Edits to a minibinder against a putative alkylmercury lyase

The target was a putative alkylmercury lyase from Spirochaetota, or possibly one domain of it.

Target sequence: MGTMNITFLYFNGCPNSEPTLENLKTALAELNFDADLSIIEVKDPQQAASLGFLGSPSILVEGRDLETGRPPAGSAFSCRIYEIEGRRTGRLPKDYIKARLQSLAQTLG

Starting binder sequence: NNARRVARRLLRRIPPDGLPPSLRKYIEIVANRPTHDSQPANFFEMIEVTIDDLPDDQRDRLADAYEEVLAEAEADDD

Computed backbone of the complex, before any changes:
Amino acid sequence: MGTMNITFLYFNGCPNSEPTLENLKTALAELNFDADLSIIEVKDPQQAASLGFLGSPSILVEGRDLETGRPPAGSAFSCRIYEIEGRRTGRLPKDYIKARLQSLAQTLG
Amino acid sequence: NNARRVARRLLRRIPPDGLPPSLRKYIEIVANRPTHDSQPANFFEMIEVTIDDLPDDQRDRLADAYEEVLAEAEADDD
């Protein structure tokens, strides 16, 4: 079992990036995952396109978007709104992140 | 554009310490965008979903200010 590469993408000024990053770090610690976490500020639309940035915040696990489970299709230099259990939110809850990490780890493992 | 106007009016109604710093910065970015620039596509949705995540005091203050500013903006469209 190797180190899991995780990338956290955000833009400066996103109000949901810090809460989501804290949730991600807590989720990784609770799962005791061996992870290499990269935190990347996306600074403009060109960088968003090159990184597959779907909006702030986004989390990539081994190149796959945490929410979709697939490599990003398209990009957006904006805030990202998720729909989780029928509720719209701009931040990813810790337990959601844990469940998605576990699911992706099984698929990638 | 309407998002820029709403953002500016929100900043006038809420003191600097009445919002989490990152949220205030976001609103300031929108308020200071050039007029001919594209507005953030989801500014209104972002404010509305973020209100639900604030502590009660800040939530009530932002929600009240937002409701008032939206009413003003709708009146201005006439």
């Amino acid at each position: 079992m190797g180190t899991m590469n995780i990338t956290f993408l955000y833009f400066n000024g996103c109000p949901n990036s810090e809460p989501t990053l804290e949730n991600l770090k807590t989720a990784l610690a609770e799962l005791n995952f061996d992870a290499d976490l990269s935190i990347i500020e996306v600074k403009d639309p060109q960088q968003a396109a090159s990184l597959g940035f779907l909006g702030s915040p986004s989390i990539l696990v081994e190149g796959r978007d945490l929410e979709t489970g697939r490599p990003p299709a398209g990009s957006a230099f904006s805030c990202r709104i998720y729909e989780i259990e029928g509720r719209r939110t701009g931040r990813l809850p810790k337990d959601y992140i844990k469940a998605r990490l576990q699911s992706l780890a099984q698929t990638l493992g | 554009n309407n998002a820029r106007r709403v953002a500016r009016r929100l900043l006038r109604r809420i003191p600097p310490d009445g919002l989490p710093p990152s949220l205030r910065k976001y609103i300031e970015i929108v308020a200071n965008r050039p007029t001919h620039d594209s507005q953030p596509a989801n500014f209104f949705e972002m404010i509305e979903v973020t209100i639900d995540d604030l502590p009660d005091d800040q939530r009530d203050r932002l929600a009240d200010a937002y409701e008032e500013v939206l009413a003003e903006a709708e009146a201005d469209d006439d």

All structures and outcomes described here were predicted by computation, and none has been tested in the laboratory.

1. The first mutant combined p.Val49Glu and p.Asp53Ser and was predicted to bind worse than the reference, meaning the best design so far, which here was the starting binder. The edits added a negative charge at one site in the binder's third helix and removed one a turn further along. Neither design could be placed on the target with confidence, so no contact explained the difference.

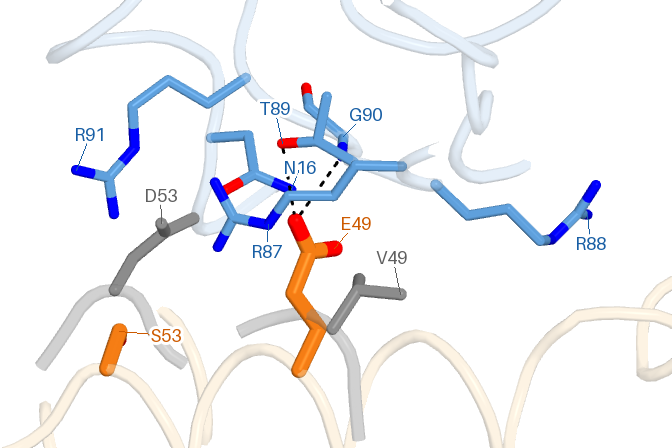
Edits p.Val49Glu and p.Asp53Ser with target Asn16 and Arg87 to Arg91; in the close-ups, old side chains are gray, new ones orange and target residues blue. Each close-up shows one of several predicted models, with close polar atoms joined by dashes; only those that persist from model to model count as bonds in the text.

2. Together, p.Lys25Leu and p.Val49Arg were predicted to weaken binding. The binder's second helix lost a positive charge, while its third gained a long, basic side chain in place of a compact hydrophobic one. The binding mode remained uncertain, and the effects of the two edits could not be separated.

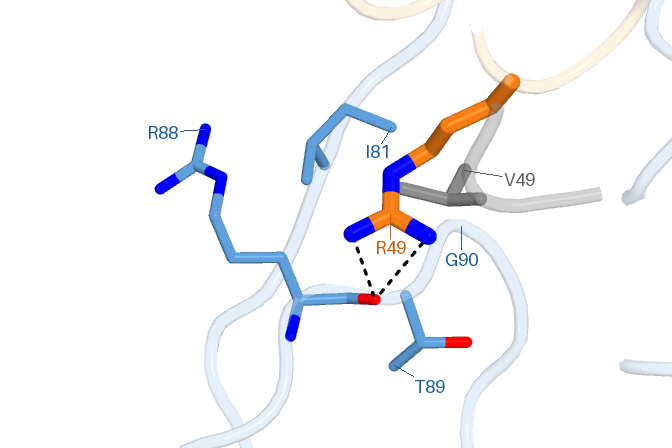
Edit p.Val49Arg with target Ile81, Arg88, Thr89 and Gly90.

3. A mutant carrying p.Tyr26Ile and p.Asp53Leu was also predicted to bind worse. Aliphatic side chains replaced an aromatic ring in the second helix and a carboxylate in the third. Without a reliable pose there was no structural explanation, and the starting binder remained the reference.

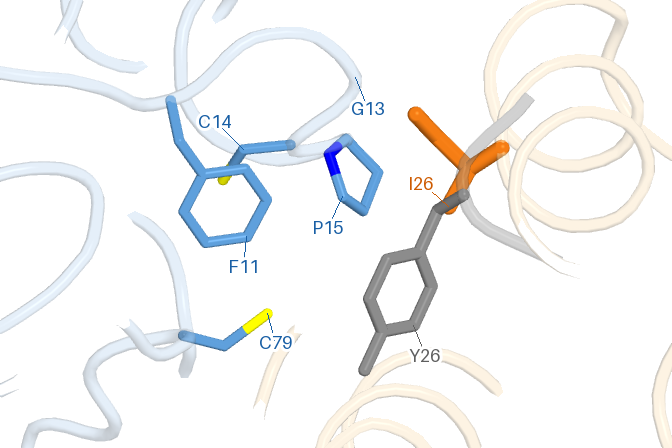
Edit p.Tyr26Ile with target Phe11, Gly13, Cys14, Pro15 and Cys79.

4. The single edit p.Met46Tyr, in the third helix, was predicted to strengthen binding greatly. Whereas the methionine design had no dependable placement, the new tyrosine lay against target Pro15, Cys79 and Ile81 and formed a hydrogen bond to target Asn16. A rigid ring with a polar tip probably suited this site because it could cover nonpolar surface from two target loops while reaching the asparagine beside them. This mutant became the reference.

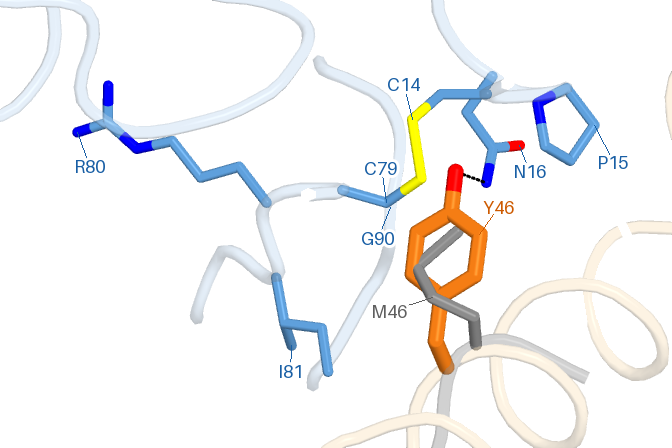
Edit p.Met46Tyr with target Cys14 to Asn16, Cys79 to Ile81 and Gly90.

5. Combining p.Ser22Tyr with p.Asp53His gave a mutant predicted to bind much worse. In the reference, binder Ser22, in the second helix, rested against target Pro15. Binder Asp53 formed salt bridges with target Arg87 and Arg91, lay against the latter and hydrogen-bonded to target Thr89. The mutant could no longer be positioned with confidence. Either added bulk beside the proline or loss of the negative charge could have been responsible.

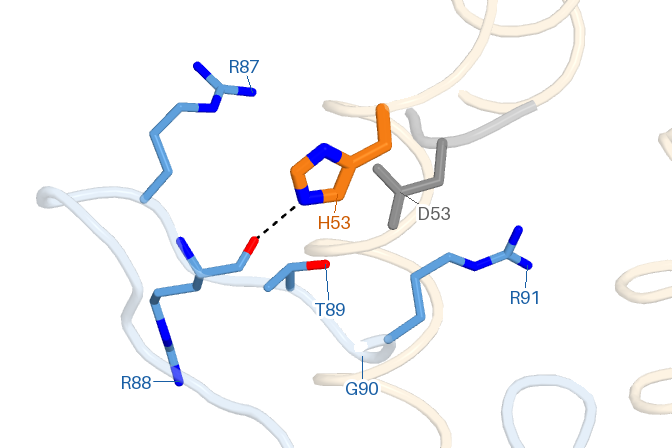
Edit p.Asp53His with target Arg87 to Arg91.

6. On its own, p.Ser22Leu was predicted to weaken binding. Leucine touched target Pro15 as serine had, but found no new partner, and the salt bridge between binder Asp53 and target Arg91 disappeared. The larger side chain may have shifted the binder enough to disturb that distant pairing.

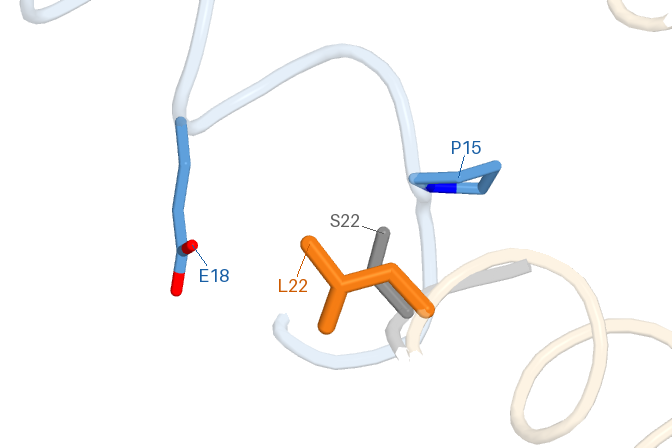
Edit p.Ser22Leu with target Pro15 and Glu18.

7. With p.Tyr46Phe, the binder was predicted to bind much worse. The ring still met target Pro15 and Cys79, but lost its contact with Ile81 and, lacking a hydroxyl, its hydrogen bond to Asn16. Binder Tyr26 moved from target Pro15 to Phe11, and the hydrogen bonds from binder Thr50 to target Asn16 and from binder Asp53 to target Thr89 were lost. Such widespread change after so small an edit suggested that the hydroxyl helped hold the whole binder in register.

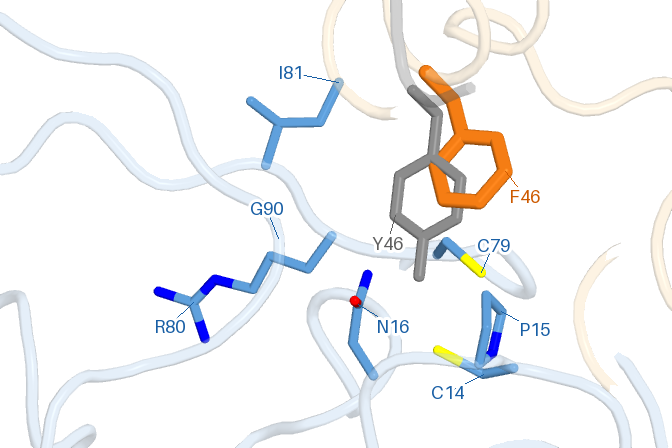
Edit p.Tyr46Phe with target Cys14 to Asn16, Cys79 to Ile81 and Gly90.

8. The edit p.Asp53Phe was predicted to weaken binding sharply. Phenylalanine leaned on target Thr89 but could reproduce neither the hydrogen bond to that residue nor the salt bridges to target Arg87 and Arg91. Binder Tyr26 again exchanged target Pro15 for Phe11, and binder Thr50 lost its hydrogen bond to target Asn16. A nonpolar ring appeared to be a poor substitute for a carboxylate on this basic patch.

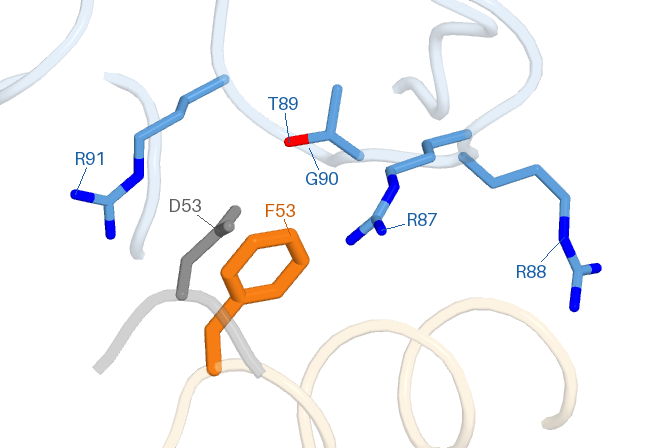
Edit p.Asp53Phe with target Arg87 to Arg91.

9. The mutant with p.Gln39Met, in the loop before the binder's third helix, was predicted to bind better. Glutamine had made no lasting contact with the target, whereas methionine settled against target Phe11 and Ser78. Binder Ile29 also reached Phe11, and binder Tyr46 gained a hydrogen bond to the backbone of target Asn16. A flexible, nonpolar side chain probably matched the aromatic surface better than an amide did. This mutant, which retained p.Met46Tyr, became the reference.

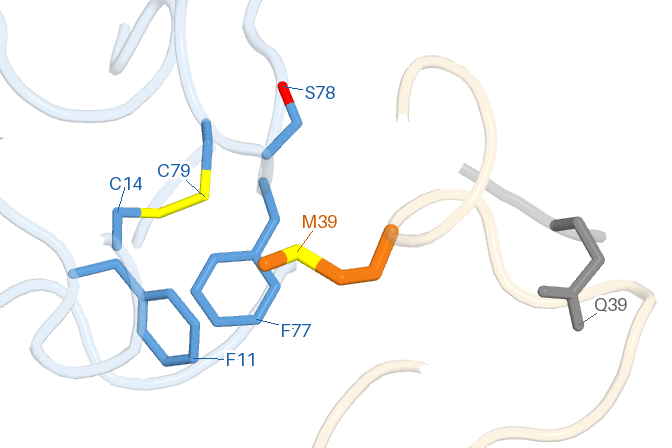
Edit p.Gln39Met, with the old binder laid onto the new pose, beside target Phe11, Cys14 and Phe77 to Cys79.

10. Removing a side chain with p.Asp53Gly was predicted to weaken binding considerably. In the current reference, the aspartate formed a salt bridge with target Arg87 and a hydrogen bond to target Thr89; glycine kept no consistent contact. Because glycine adds no bulk, crowding could not account for every loss at this position, and the missing carboxylate was the likelier common cause. Glycine may also have loosened the helix.

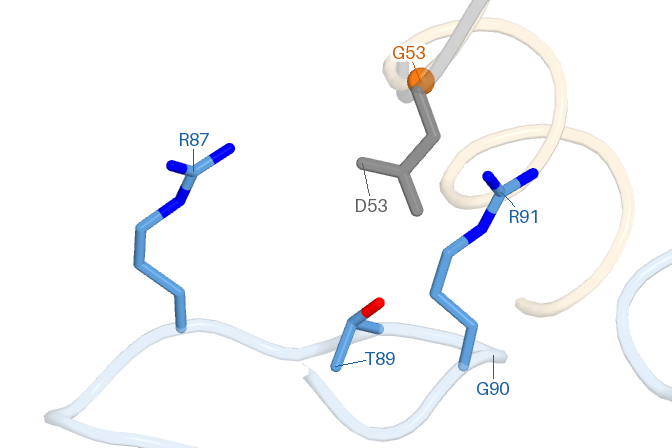
Edit p.Asp53Gly with target Arg87, Thr89, Gly90 and Arg91.

11. The double mutant p.Tyr46Asn and p.Thr50Asp was predicted to bind far worse. In the reference, both of these binder residues hydrogen-bonded to target Asn16, and the tyrosine also covered target Pro15, Cys79, Arg80 and Ile81. The mutant had no reliable pose. Asparagine was probably too short and polar to replace the ring, although the new charge at position 50 may have contributed too.

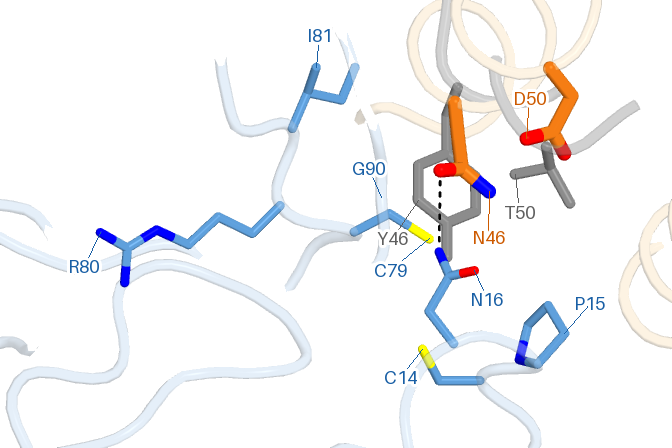
Edits p.Tyr46Asn and p.Thr50Asp with target Cys14 to Asn16, Cys79 to Ile81 and Gly90.

12. Much weaker binding was predicted for p.Asp53Tyr. Tyrosine lay against target Thr89 and preserved a hydrogen bond to it, but the salt bridge to target Arg87 was gone. Binder Thr50 lost its hydrogen bond to target Asn16, and binder Tyr46 lost its bond to that residue's backbone. Hydrogen bonding at position 53 therefore seemed insufficient without a compact, negatively charged side chain.

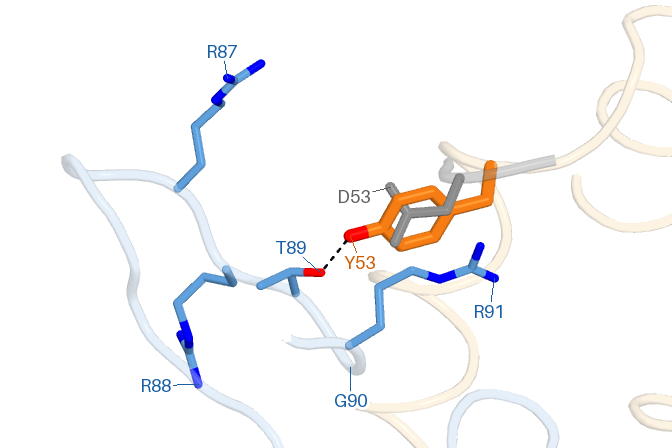
Edit p.Asp53Tyr with target Arg87 to Arg91.

13. The pair p.Ile27Leu and p.Pro40Ile was predicted to strengthen binding. Neither binder position, one in the second helix and the other in the loop, touched the target consistently before or after the change. Binder Met39, however, gained a contact with target Phe77. Replacing the adjacent proline may have freed the loop to seat the methionine better, but neither edit was tested alone. Both were carried forward in the new reference.

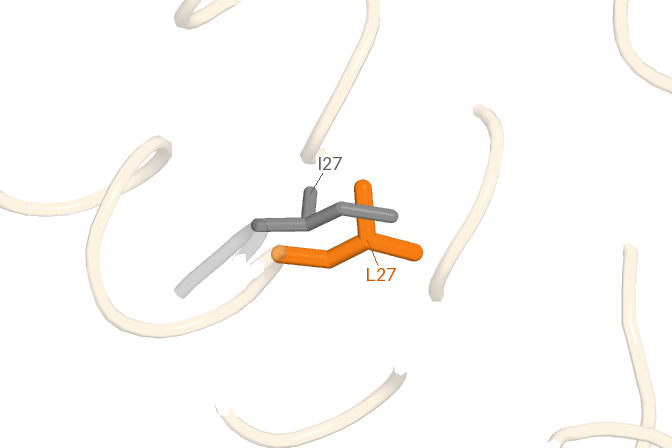
Edit p.Ile27Leu, with no target residue near enough to be drawn.

14. A mutant with p.Ile29Val and p.Glu45Ala was predicted to bind worse. In the second helix, isoleucine had rested on target Phe11 and Gly13, which the shorter valine no longer reliably reached. In the third, glutamate had lain along target Ile81 and formed a salt bridge with target Arg88, while alanine only grazed them. Both edits removed interactions, so the loss could not be assigned to either one.

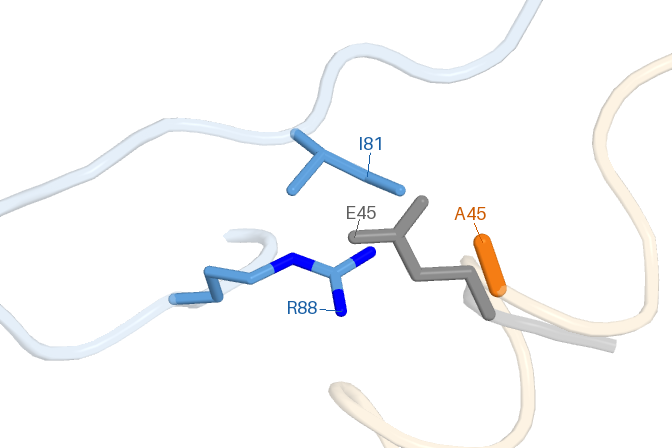
Edit p.Glu45Ala with target Ile81 and Arg88.

15. The edit p.Asn42Pro, early in the third helix, was predicted to weaken binding severely. Asparagine had hydrogen-bonded to the backbone of target Cys79 and touched target Ile81, whereas the proline mutant could not be placed with confidence. Proline has no polar side chain to bind an exposed backbone group, and its ring may also have altered the local shape of the binder.

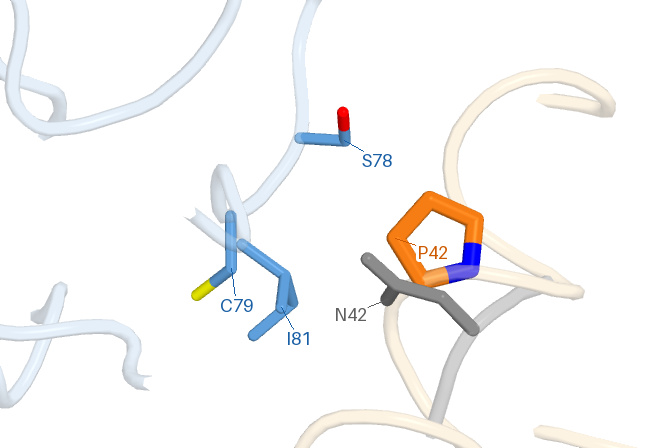
Edit p.Asn42Pro with target Ser78, Cys79 and Ile81.

16. Made alone, p.Ile29Ala was predicted to weaken binding. Alanine gave up the contacts with target Phe11 and Gly13. In addition, binder Lys25 parted from target Asn12, and binder Met39 from target Ser78. As with valine, the side chain seemed too short to reach the target loop, and here the loss could be traced to position 29 itself.

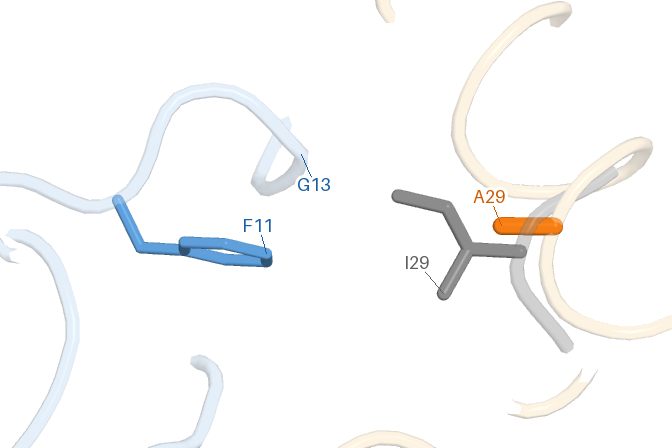
Edit p.Ile29Ala with target Phe11 and Gly13.

17. The p.Tyr46His mutant was predicted to bind worse. Histidine retained the contacts with target Pro15, Cys79 and Ile81 and a hydrogen bond to Asn16, but not the bond to the Asn16 backbone. Binder Ser22 gained a hydrogen bond to the backbone of target Pro15, binder Lys25 exchanged its packing on target Asn12 for a hydrogen bond, and binder His36 met target Asp44. Meanwhile, binder Ile29 left target Phe11 and binder Met39 left target Ser78. The smaller polar ring apparently reproduced only part of tyrosine's role, and the new contacts did not compensate.

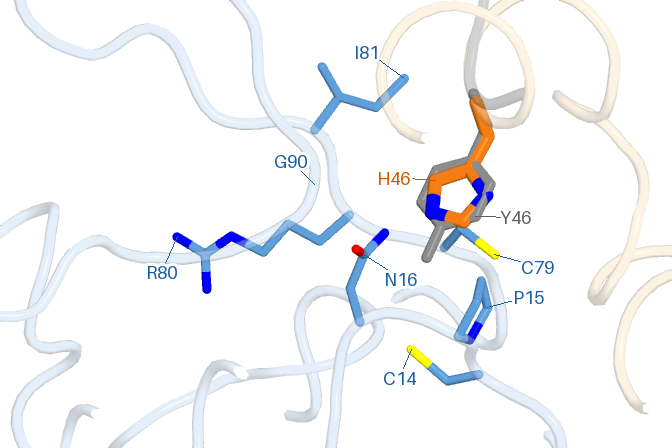
Edit p.Tyr46His with target Cys14 to Asn16, Cys79 to Ile81 and Gly90.

18. With p.Val49Phe, binding was predicted to be much weaker. Valine had sat against target Arg88 and Thr89, and phenylalanine extended this footprint to target Ile81 and Gly90. However, binder Tyr46 lost both its contact with Ile81 and its hydrogen bond to the backbone of target Asn16, and binder Met39 lost target Phe77. The bulky ring probably competed with the tyrosine for space, enlarging its own contact at the expense of more valuable ones.

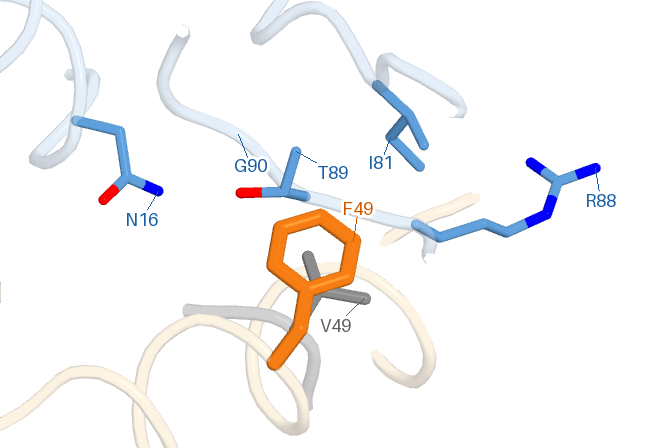
Edit p.Val49Phe with target Asn16, Ile81, Arg88, Thr89 and Gly90.

The best design overall was mutant 13, which carried p.Ile27Leu, p.Gln39Met, p.Pro40Ile and p.Met46Tyr. It had a confidently modelled interface and was predicted to bind much better than the starting binder.

Final binder sequence: NNARRVARRLLRRIPPDGLPPSLRKYLEIVANRPTHDSMIANFFEYIEVTIDDLPDDQRDRLADAYEEVLAEAEADDD

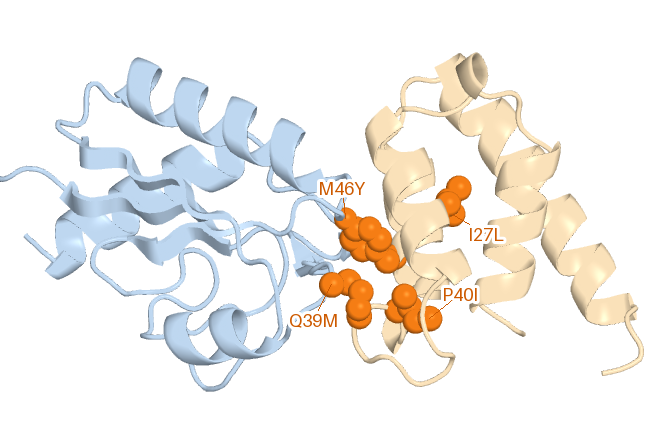
The whole final complex, with the target in pale blue, the binder in pale orange and the side chains that differ from the start as orange spheres.

At the centre of the interface, the predictions favored an aromatic ring with a polar tip at binder position 46. Tyrosine covered target Pro15, Cys79 and Ile81 and bonded to Asn16, and neither phenylalanine nor histidine matched it. Beside it, binder Asn42 offered an amide to the backbone of target Cys79, and binder Thr50 a hydroxyl to target Asn16. Toward the target's basic strand, the predictions favored aspartate at binder position 53, facing Arg87 and Thr89, and a compact valine at position 49. Binder Glu45 paired with target Arg88, although its contribution was never isolated.

Around target Phe11, the predictions favored nonpolar side chains with sufficient reach: isoleucine at binder position 29 and methionine at 39, the latter also meeting target Phe77 and Ser78. Binder Leu27 and Ile40 were favored as a pair, apparently indirectly. Serine was preferred to leucine at binder position 22, beside target Pro15, while binder Lys25 and Tyr26 completed this edge without being tested singly. The changes to avoid, according to the predictions, were removing the hydroxyl at 46 or the charge at 53, shortening 29, placing proline at 42, and adding bulk at 22 or 49, even where a larger side chain touched more of the target.